# Reshaping an antibody around the cysteine pair of an HMA domain

The most distinctive feature of this site is a pair of cysteines with a glycine and a histidine between them. In HMA domains, such a pair typically binds metal ions. The target is an HMA domain-containing protein, and the binder is an antibody Fv, with a heavy chain (H:) and a light chain (L:). The structures and the binding outcomes here are all computed, not measured, and either could be wrong.

Target sequence: MYEFNIQNMTCGHCKGTVEKAIKAADPAAVATVDLASKSATVETTLDPAIIGKAIQDAGYPVSYTTR

Starting design, heavy and light chains: VH: QVQLPESGPRLVKPSETLSLTCSVSGESISSSNAFWTWIRQHPGKGLEWIGNINSGGYTFYSPSLKTRLTISIDTSKNQFYLRLNSATAADTAVYYCARSGLTEISPSSNAYIMDVWGQGTTVTVSS VL: DIVMTQSPLSLPVTPGEPASISCRSSQSLLDSDGKTSLDWYLQKPGQSPQLLIYLASNRASGVPDRFSGSGSGTYFTLKISRVEAEDVGVYYCMQSSTDYDTFGQGTKVEIK

The two are predicted to dock like this:
Amino acid sequence: MYEFNIQNMTCGHCKGTVEKAIKAADPAAVATVDLASKSATVETTLDPAIIGKAIQDAGYPVSYTTR
Amino acid sequence: QVQLPESGPRLVKPSETLSLTCSVSGESISSSNAFWTWIRQHPGKGLEWIGNINSGGYTFYSPSLKTRLTISIDTSKNQFYLRLNSATAADTAVYYCARSGLTEISPSSNAYIMDVWGQGTTVTVSS
Amino acid sequence: DIVMTQSPLSLPVTPGEPASISCRSSQSLLDSDGKTSLDWYLQKPGQSPQLLIYLASNRASGVPDRFSGSGSGTYFTLKISRVEAEDVGVYYCMQSSTDYDTFGQGTKVEIK
Repeated sequence: MYEFNIQNMTCGHCKGTVEKAIKAADPAAVATVDLASKSATVETTLDPAIIGKAIQDAGYPVSYTTR
Repeated sequence: QVQLPESGPRLVKPSETLSLTCSVSGESISSSNAFWTWIRQHPGKGLEWIGNINSGGYTFYSPSLKTRLTISIDTSKNQFYLRLNSATAADTAVYYCARSGLTEISPSSNAYIMDVWGQGTTVTVSS
Repeated sequence: DIVMTQSPLSLPVTPGEPASISCRSSQSLLDSDGKTSLDWYLQKPGQSPQLLIYLASNRASGVPDRFSGSGSGTYFTLKISRVEAEDVGVYYCMQSSTDYDTFGQGTKVEIK
């Protein structure tokens, strides 16, 4: 499980874009995206760098840690 | 200064595809942190949000139009597009494009605001 | 879908007097980060819409301070403290709290 810290995610469309990006990168992932903390918690079997790149390519600067 | 002229055919036949272009000037569509938006206004009526797209190609559509609607972006031409399939007379309207840009509202807070609008283009769907 | 309901739909005004327009949403517009995604627009006769108020209460650049917005949750108000002739047009509220945006029906403000 990884926690992604996502910059500029300030609106419903932003949250929706991040959700779509994560699902496109890993359809099997379980993700919770939160506007208040500007974060996503993602359970994935993929390298978290792949998820991070998808979020960044969607327009959102991102970092992650293991939870 | 950002400008958003709309263009495309002013007359569309029923059952054909309504296609419009928004040309963005004064700002790069690929380098801006924005949602590029289509809105329409039927004769004598209020505003209706159609949908949007960001530079990454992520789209959101009005639930009432979703099944007929495609919004796309070409960052090399600095343009985004509206396609509405199976046009009917009910699609007759003035069509606007608009920009929702990420704006700092305080030192620690940003918001997307729709602060730039095109001039609008009238499309008539008629035989 | 979120429905936005404006009241009144027509508002005849006298210059120099206050005006008030309400907007009600079918669901709360309060986002999880504490922001309220409710904006106000004015469409003057023959013009494109222009932004007046964003996030319920913030005036957009260049908007006179006679315009103010307030409200939270499901009920919102736009006030004009002293109406001027240039304020005529149709006022719209819009929600952007979900994956799609919704406009209210509009309130036509005109000089009586």

Residues are counted sequentially along each chain, and those without a prefix belong to the target. The cysteines are Cys11 and Cys14, with His13 beside them. In the starting model, H:Phe35 and H:Tyr112 sat against this motif, while H:Tyr58 and H:Phe60 covered the neighbouring helix around Thr17 and Lys20. The light chain approached His13 through its third CDR loop and Leu35 and Ala36 through its first.

## Lysine for H:Phe60 with methionine for L:Asp33

The first mutant put lysine in place of H:Phe60 and methionine in place of L:Asp33. H:Phe60, in CDR-H2, lay against His13, Gly16, Thr17 and Lys20; L:Asp33, in CDR-L1, touched Leu35 and Ala36. The mutant came out far behind in the prediction, and the starting design was kept. Neither new side chain could be placed reliably. One plausible cost was trading an aromatic ring for a positive charge near Lys20, but the two swaps were not separated.

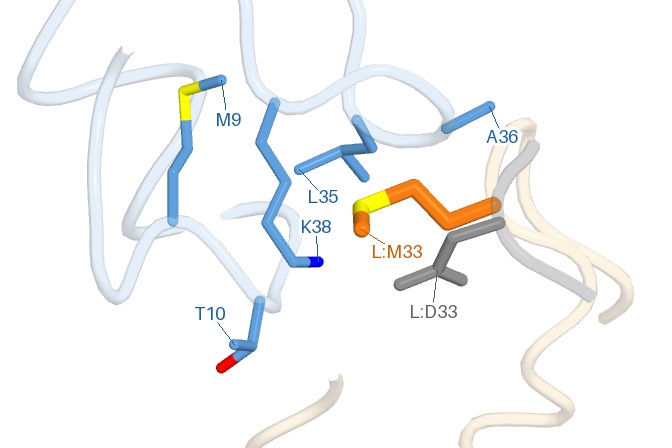
Methionine (orange) in place of L:Asp33 (gray), laid onto the earlier design's pose, with the target's Met9, Thr10, Leu35, Ala36 and Lys38 in blue. Only one of the repeated predictions is pictured each time, with dashes for its possible hydrogen bonds; the text counts only contacts that most of the models share.

## Valine for L:Thr98

This mutant carried valine in place of L:Thr98, a CDR-L3 residue whose backbone hydrogen-bonded to His13. The prediction put it level with the best design so far, which stayed unchanged. The modelled hydrogen bond disappeared, leaving slight contact with Gly12 and His13, and L:Asp33 no longer touched Leu35. Because the original bond came from the backbone, the threonine side chain itself probably contributed little.

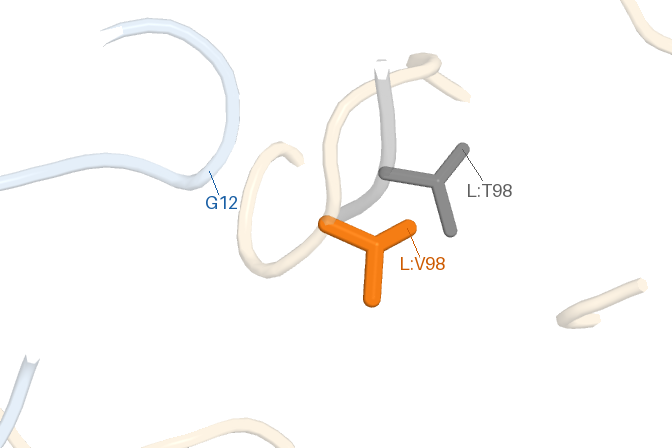
Valine in place of L:Thr98, with the target's Gly12.

## Valine for H:Phe35 with lysine for L:Thr98

Here valine replaced H:Phe35, the CDR-H1 ring resting on His13 and Cys14, and lysine replaced L:Thr98, with its backbone bond to His13. The pair made no clear difference to predicted binding, and neither swap was carried forward. H:Val35 had no lasting contact with the target, as might be expected of a shorter side chain. L:Lys98 kept the backbone bond, although the one from L:Asp99 was lost. L:Asp31 gained contact with Leu35, which may have compensated in part.

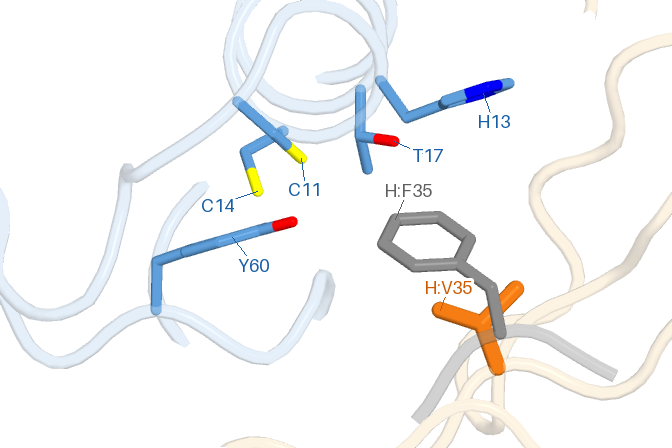
Valine in place of H:Phe35, with the target's Cys11, His13, Cys14, Thr17 and Tyr60.

## Isoleucine for H:Phe35 with methionine for H:Asn54

This mutant combined isoleucine in place of H:Phe35 with methionine in place of H:Asn54. The phenylalanine contacted His13 and Cys14; the asparagine side chain, in CDR-H2, hydrogen-bonded to the backbone of Ala58. The result was a predicted tie, so the best design so far remained in place. H:Ile35 made only a light contact with Cys11, while H:Met54 moved onto His13. That new apolar contact may have offset the lost hydrogen bond, but the paired swaps leave this open.

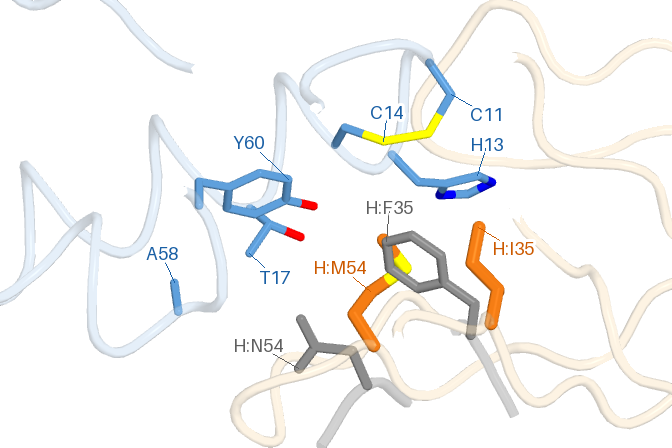
Methionine in place of H:Asn54 and isoleucine in place of H:Phe35, with the target's Cys11, His13, Cys14, Thr17, Ala58 and Tyr60.

## Serine for H:Asn33

Serine took the place of H:Asn33, a CDR-H1 residue making marginal contact with Asn8 and Gly59. Expected binding was about the same, and the asparagine was retained. The smaller serine made no steady contact with the target, and L:Asp33 lost its hold on Leu35. The likely reason for so little change is that the asparagine had contributed little to begin with.

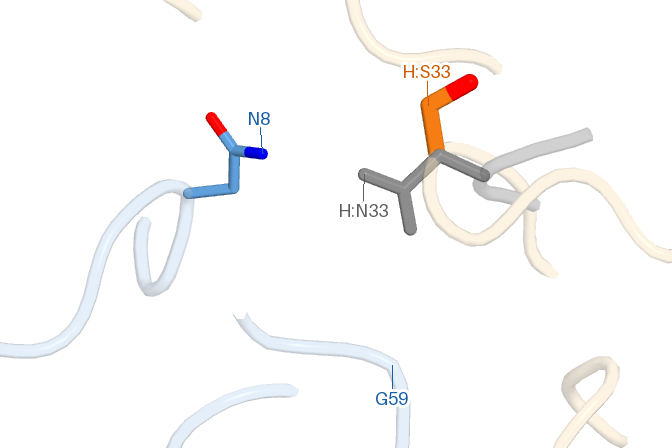
Serine in place of H:Asn33, with the target's Asn8 and Gly59.

## Lysine for L:Asp33 with leucine for L:Asp101

Two light-chain aspartates changed together: lysine in place of L:Asp33, which lay against Leu35 and Ala36, and leucine in place of L:Asp101, which hydrogen-bonded to His13. The mutant was expected to be a weaker binder, and both aspartates stayed. The model gave no dependable position for either replacement. Lysine would bring positive charge towards Lys38, and leucine cannot form a side-chain hydrogen bond; either could have hurt.

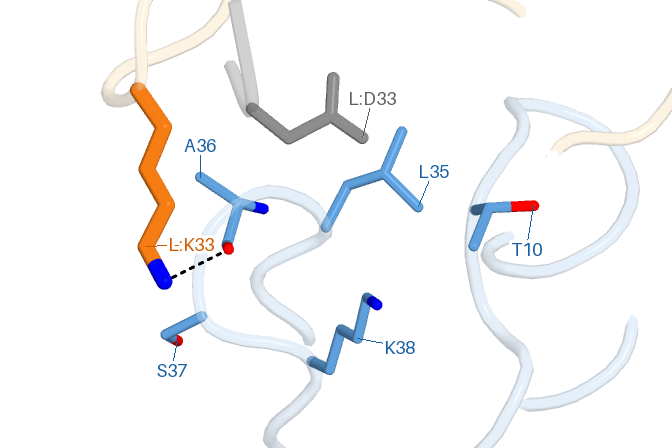
Lysine in place of L:Asp33, with the target's Thr10, Leu35, Ala36, Ser37 and Lys38.

## Isoleucine for H:Tyr58

Isoleucine alone replaced H:Tyr58, the CDR-H2 ring spread over Thr17, Lys20, Ala21 and Ala58. It neither gained nor lost appreciably in the prediction, and the tyrosine was kept. H:Ile58 still covered Thr17, Lys20 and Ala21, which probably explains the tie: a bulky apolar side chain preserved most of the contact. Elsewhere, H:Tyr112 gained a hydrogen bond to Tyr60, while H:Asn54 lost its bond to Ala58 and H:Leu102 its contact with Asn8.

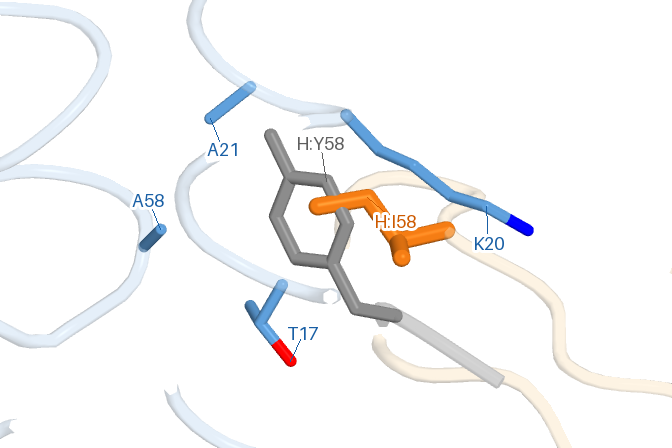
Isoleucine in place of H:Tyr58, with the target's Thr17, Lys20, Ala21 and Ala58.

## Arginine for both H:Tyr58 and H:Phe60

Both CDR-H2 rings became arginines in this mutant. H:Tyr58 covered Thr17, Lys20, Ala21 and Ala58, and H:Phe60 covered His13, Gly16, Thr17 and Lys20. It was expected to be a much weaker binder, so both rings remained. The arginines had no trustworthy modelled placement. Two positive charges facing a surface that includes Lys20 offer a likely explanation, though not a way to divide the blame.

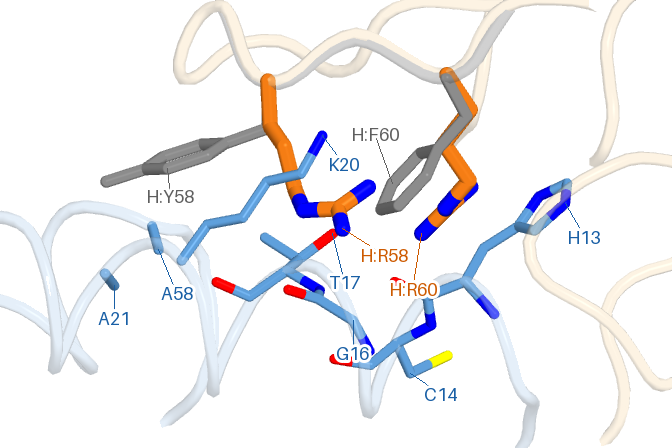
Arginines in place of H:Tyr58 and H:Phe60, laid onto the earlier design's pose, with the target's His13, Cys14, Gly16, Thr17, Lys20, Ala21 and Ala58.

## Glutamine for both H:Phe35 and L:Asp99

Glutamine replaced H:Phe35, which touched His13 and Cys14, and also L:Asp99, whose backbone hydrogen-bonded to His13. Predicted binding fell sharply, and the best design so far was unchanged. Neither glutamine could be located with confidence. Putting a polar side chain where the phenylalanine had been may have contributed, but the swap at L:Asp99 was never separated from it here.

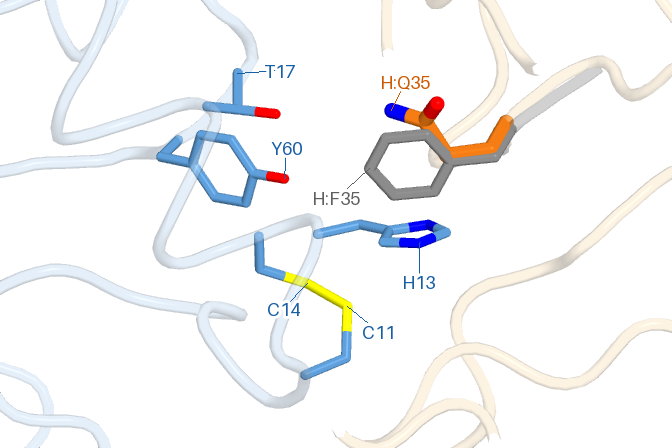
Glutamine in place of H:Phe35, laid onto the earlier design's pose, with the target's Cys11, His13, Cys14, Thr17 and Tyr60.

## Isoleucine for H:Thr59 with leucine for L:Ser96

This mutant had isoleucine in place of H:Thr59, whose backbone hydrogen-bonded to Lys20, and leucine in place of L:Ser96, which grazed Gly12. It came out behind in the prediction, and neither swap was adopted. With both new residues uncertain in the model, the contacts do not explain the loss. Both changes did add apolar bulk in place of small polar side chains.

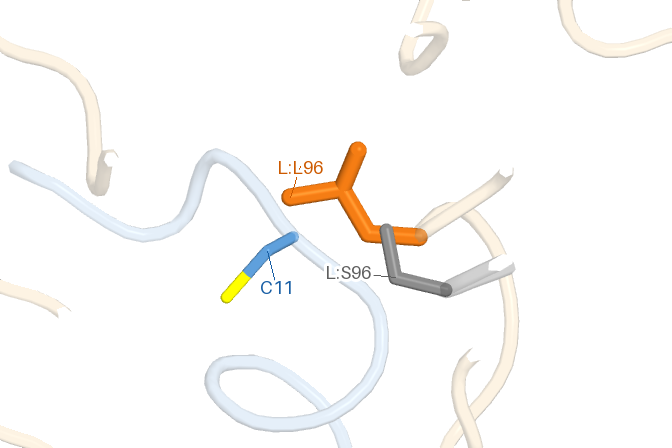
Leucine in place of L:Ser96, with the target's Cys11.

## Methionine for L:Ser32 with leucine for L:Asp101

Methionine replaced L:Ser32, which lightly touched Asp34, Leu35 and Ala36, and leucine replaced L:Asp101, with its hydrogen bond to His13. The mutant was expected to bind less well, leaving the best design so far as it was. Neither new side chain settled into a reliable position. Loss of the aspartate's polar contact is a reasonable suspect, but methionine may share the cost.

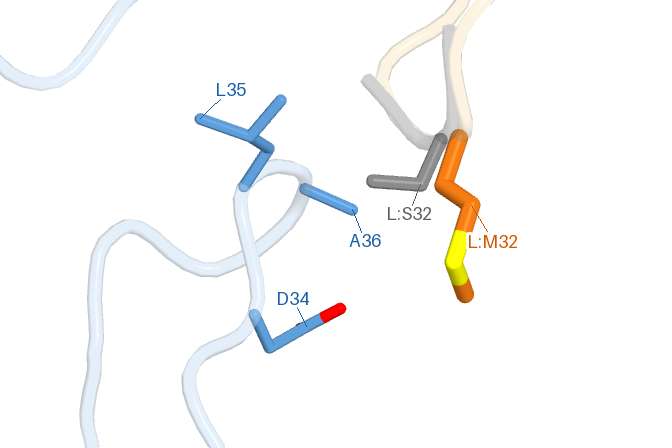
Methionine in place of L:Ser32, with the target's Asp34, Leu35 and Ala36.

## Alanine for H:Gly56 with aspartate for H:Asn110

Alanine took the place of H:Gly56, a CDR-H2 residue just reaching Asp57, and aspartate took the place of H:Asn110, a CDR-H3 residue lightly touching Asn8 and Thr10. This mutant came out ahead in the prediction, and both swaps were carried forward. H:Ala56 now rested on Ala58, while H:Asp110 kept only slight contact with Thr10. The added methyl group may have helped by giving Ala58 an apolar partner, but the aspartate's share is unknown.

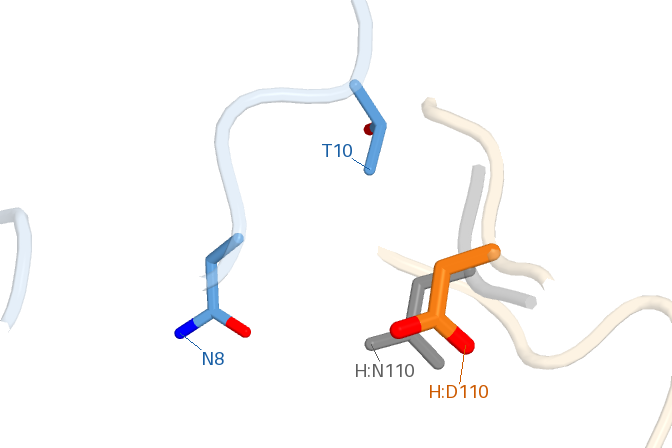
Aspartate in place of H:Asn110, with the target's Asn8 and Thr10.

## Phenylalanine for L:Asp99

With H:Ala56 and H:Asp110 in place, phenylalanine replaced L:Asp99, whose backbone hydrogen-bonded to His13. It was expected to be a weaker binder, and the aspartate stayed. Yet the backbone bond survived, the new ring lay on Gly12 and Gly16, and H:Asn33 gained a hydrogen bond to the backbone of Gly59. These contacts do not account for the poorer result.

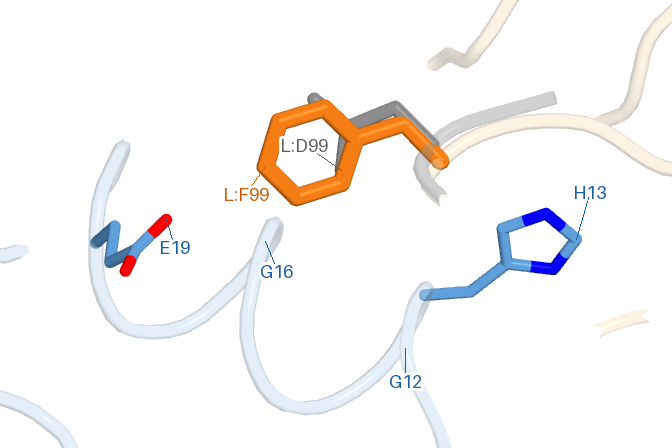
Phenylalanine in place of L:Asp99, with the target's Gly12, His13, Gly16 and Glu19.

## Proline for H:Leu102

Proline alone replaced H:Leu102, the CDR-H3 residue resting on Asn8. The mutant was expected to be a stronger binder and became the best design so far, adding H:Pro102 to the two earlier swaps. It did so without any steady contact from the proline. A stiffer loop is one possible reason, since proline restricts the backbone, but the contacts themselves do not show it.

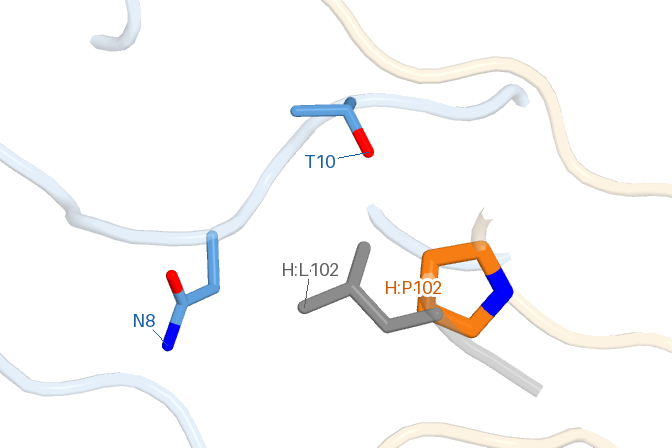
Proline in place of H:Leu102, with the target's Asn8 and Thr10.

## Tryptophan for H:Phe35 with valine for L:Ser32

Tryptophan replaced H:Phe35, which lay on His13 and Cys14, and valine replaced L:Ser32, which brushed Asp34, Leu35 and Ala36. Predicted binding was far worse, and H:Pro102 and its companions were kept without these swaps. H:Trp35 contacted His13 but not Cys14; L:Val32 lay on Ala36. L:Asp101 gained a hydrogen bond to His13 as H:Asn52 lost one. The larger tryptophan may have fitted poorly, though valine cannot be cleared.

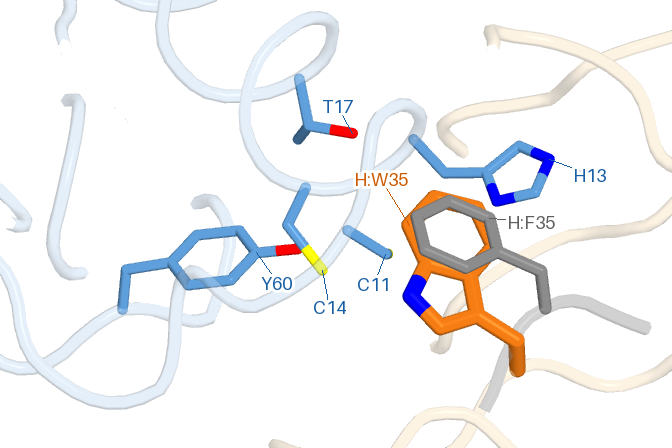
Tryptophan in place of H:Phe35, with the target's Cys11, His13, Cys14, Thr17 and Tyr60.

## Glycine for H:Tyr58

Glycine alone replaced H:Tyr58, removing the ring that covered Thr17, Lys20, Ala21 and Ala58. The mutant came out far behind in the prediction, and the tyrosine stayed. The glycine's own position was uncertain in the model. With no side chain to cover those four residues, a large loss of apolar contact is the likely reason.

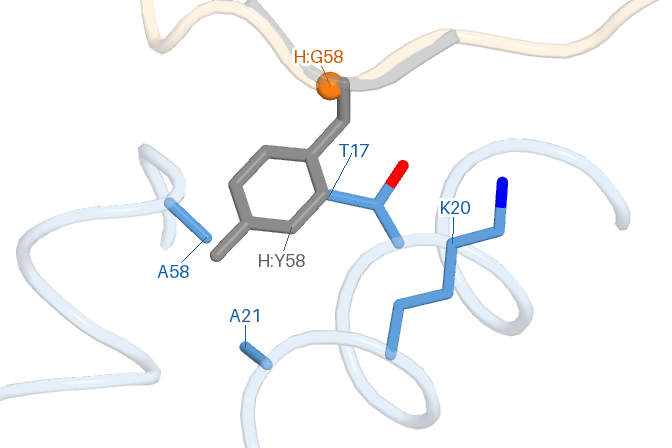
Glycine in place of H:Tyr58, with the target's Thr17, Lys20, Ala21 and Ala58.

## The final design and what this target wants

The best design overall carried H:Ala56, H:Asp110 and H:Pro102, and was expected to be a far stronger binder than the start. Its modelled interface is only moderately certain.

Final design, heavy and light chains: VH: QVQLPESGPRLVKPSETLSLTCSVSGESISSSNAFWTWIRQHPGKGLEWIGNINSAGYTFYSPSLKTRLTISIDTSKNQFYLRLNSATAADTAVYYCARSGPTEISPSSDAYIMDVWGQGTTVTVSS VL: DIVMTQSPLSLPVTPGEPASISCRSSQSLLDSDGKTSLDWYLQKPGQSPQLLIYLASNRASGVPDRFSGSGSGTYFTLKISRVEAEDVGVYYCMQSSTDYDTFGQGTKVEIK

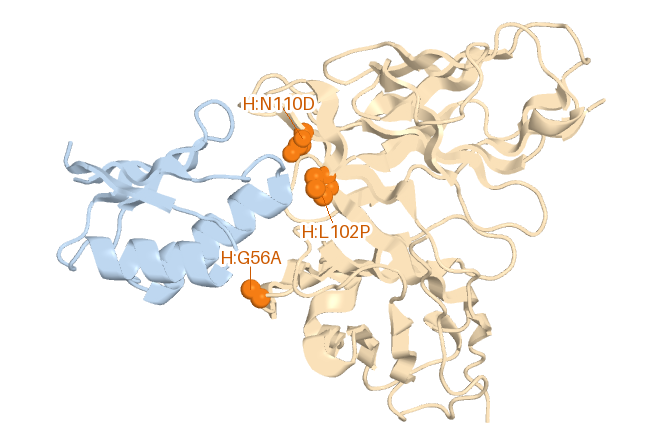
The whole final complex, with the target in pale blue, the binder in pale orange and the side chains that differ from the start as orange spheres.

The predictions favor a bulky, largely apolar side chain at H:58, over Thr17, Lys20 and Ala21. Tyrosine and isoleucine were about equal there, while glycine alone was very costly. At H:60, phenylalanine is the safer choice: both mutants with a positive charge there did far worse, though each carried another swap.

Beside the cysteine motif, H:35 tolerated valine and isoleucine in paired mutants. Glutamine and tryptophan appeared only in much poorer pairs, so polarity and extra bulk are best treated with caution. Small alanine at H:56 and aspartate at H:110 are favored together, and proline at H:102 is favored on its own evidence, even without direct contact.

On the light chain, keeping aspartate at L:99 is favored over phenylalanine, despite the latter's added contacts. Aspartates at L:33 and L:101 also look worth keeping, but their replacements were tested only in combinations. L:98 is more forgiving, as its main contact came from the backbone. Overall, the predictions favor apolar cover over the helix, polar contacts around His13, and caution about adding positive charge near Lys20 and Lys38.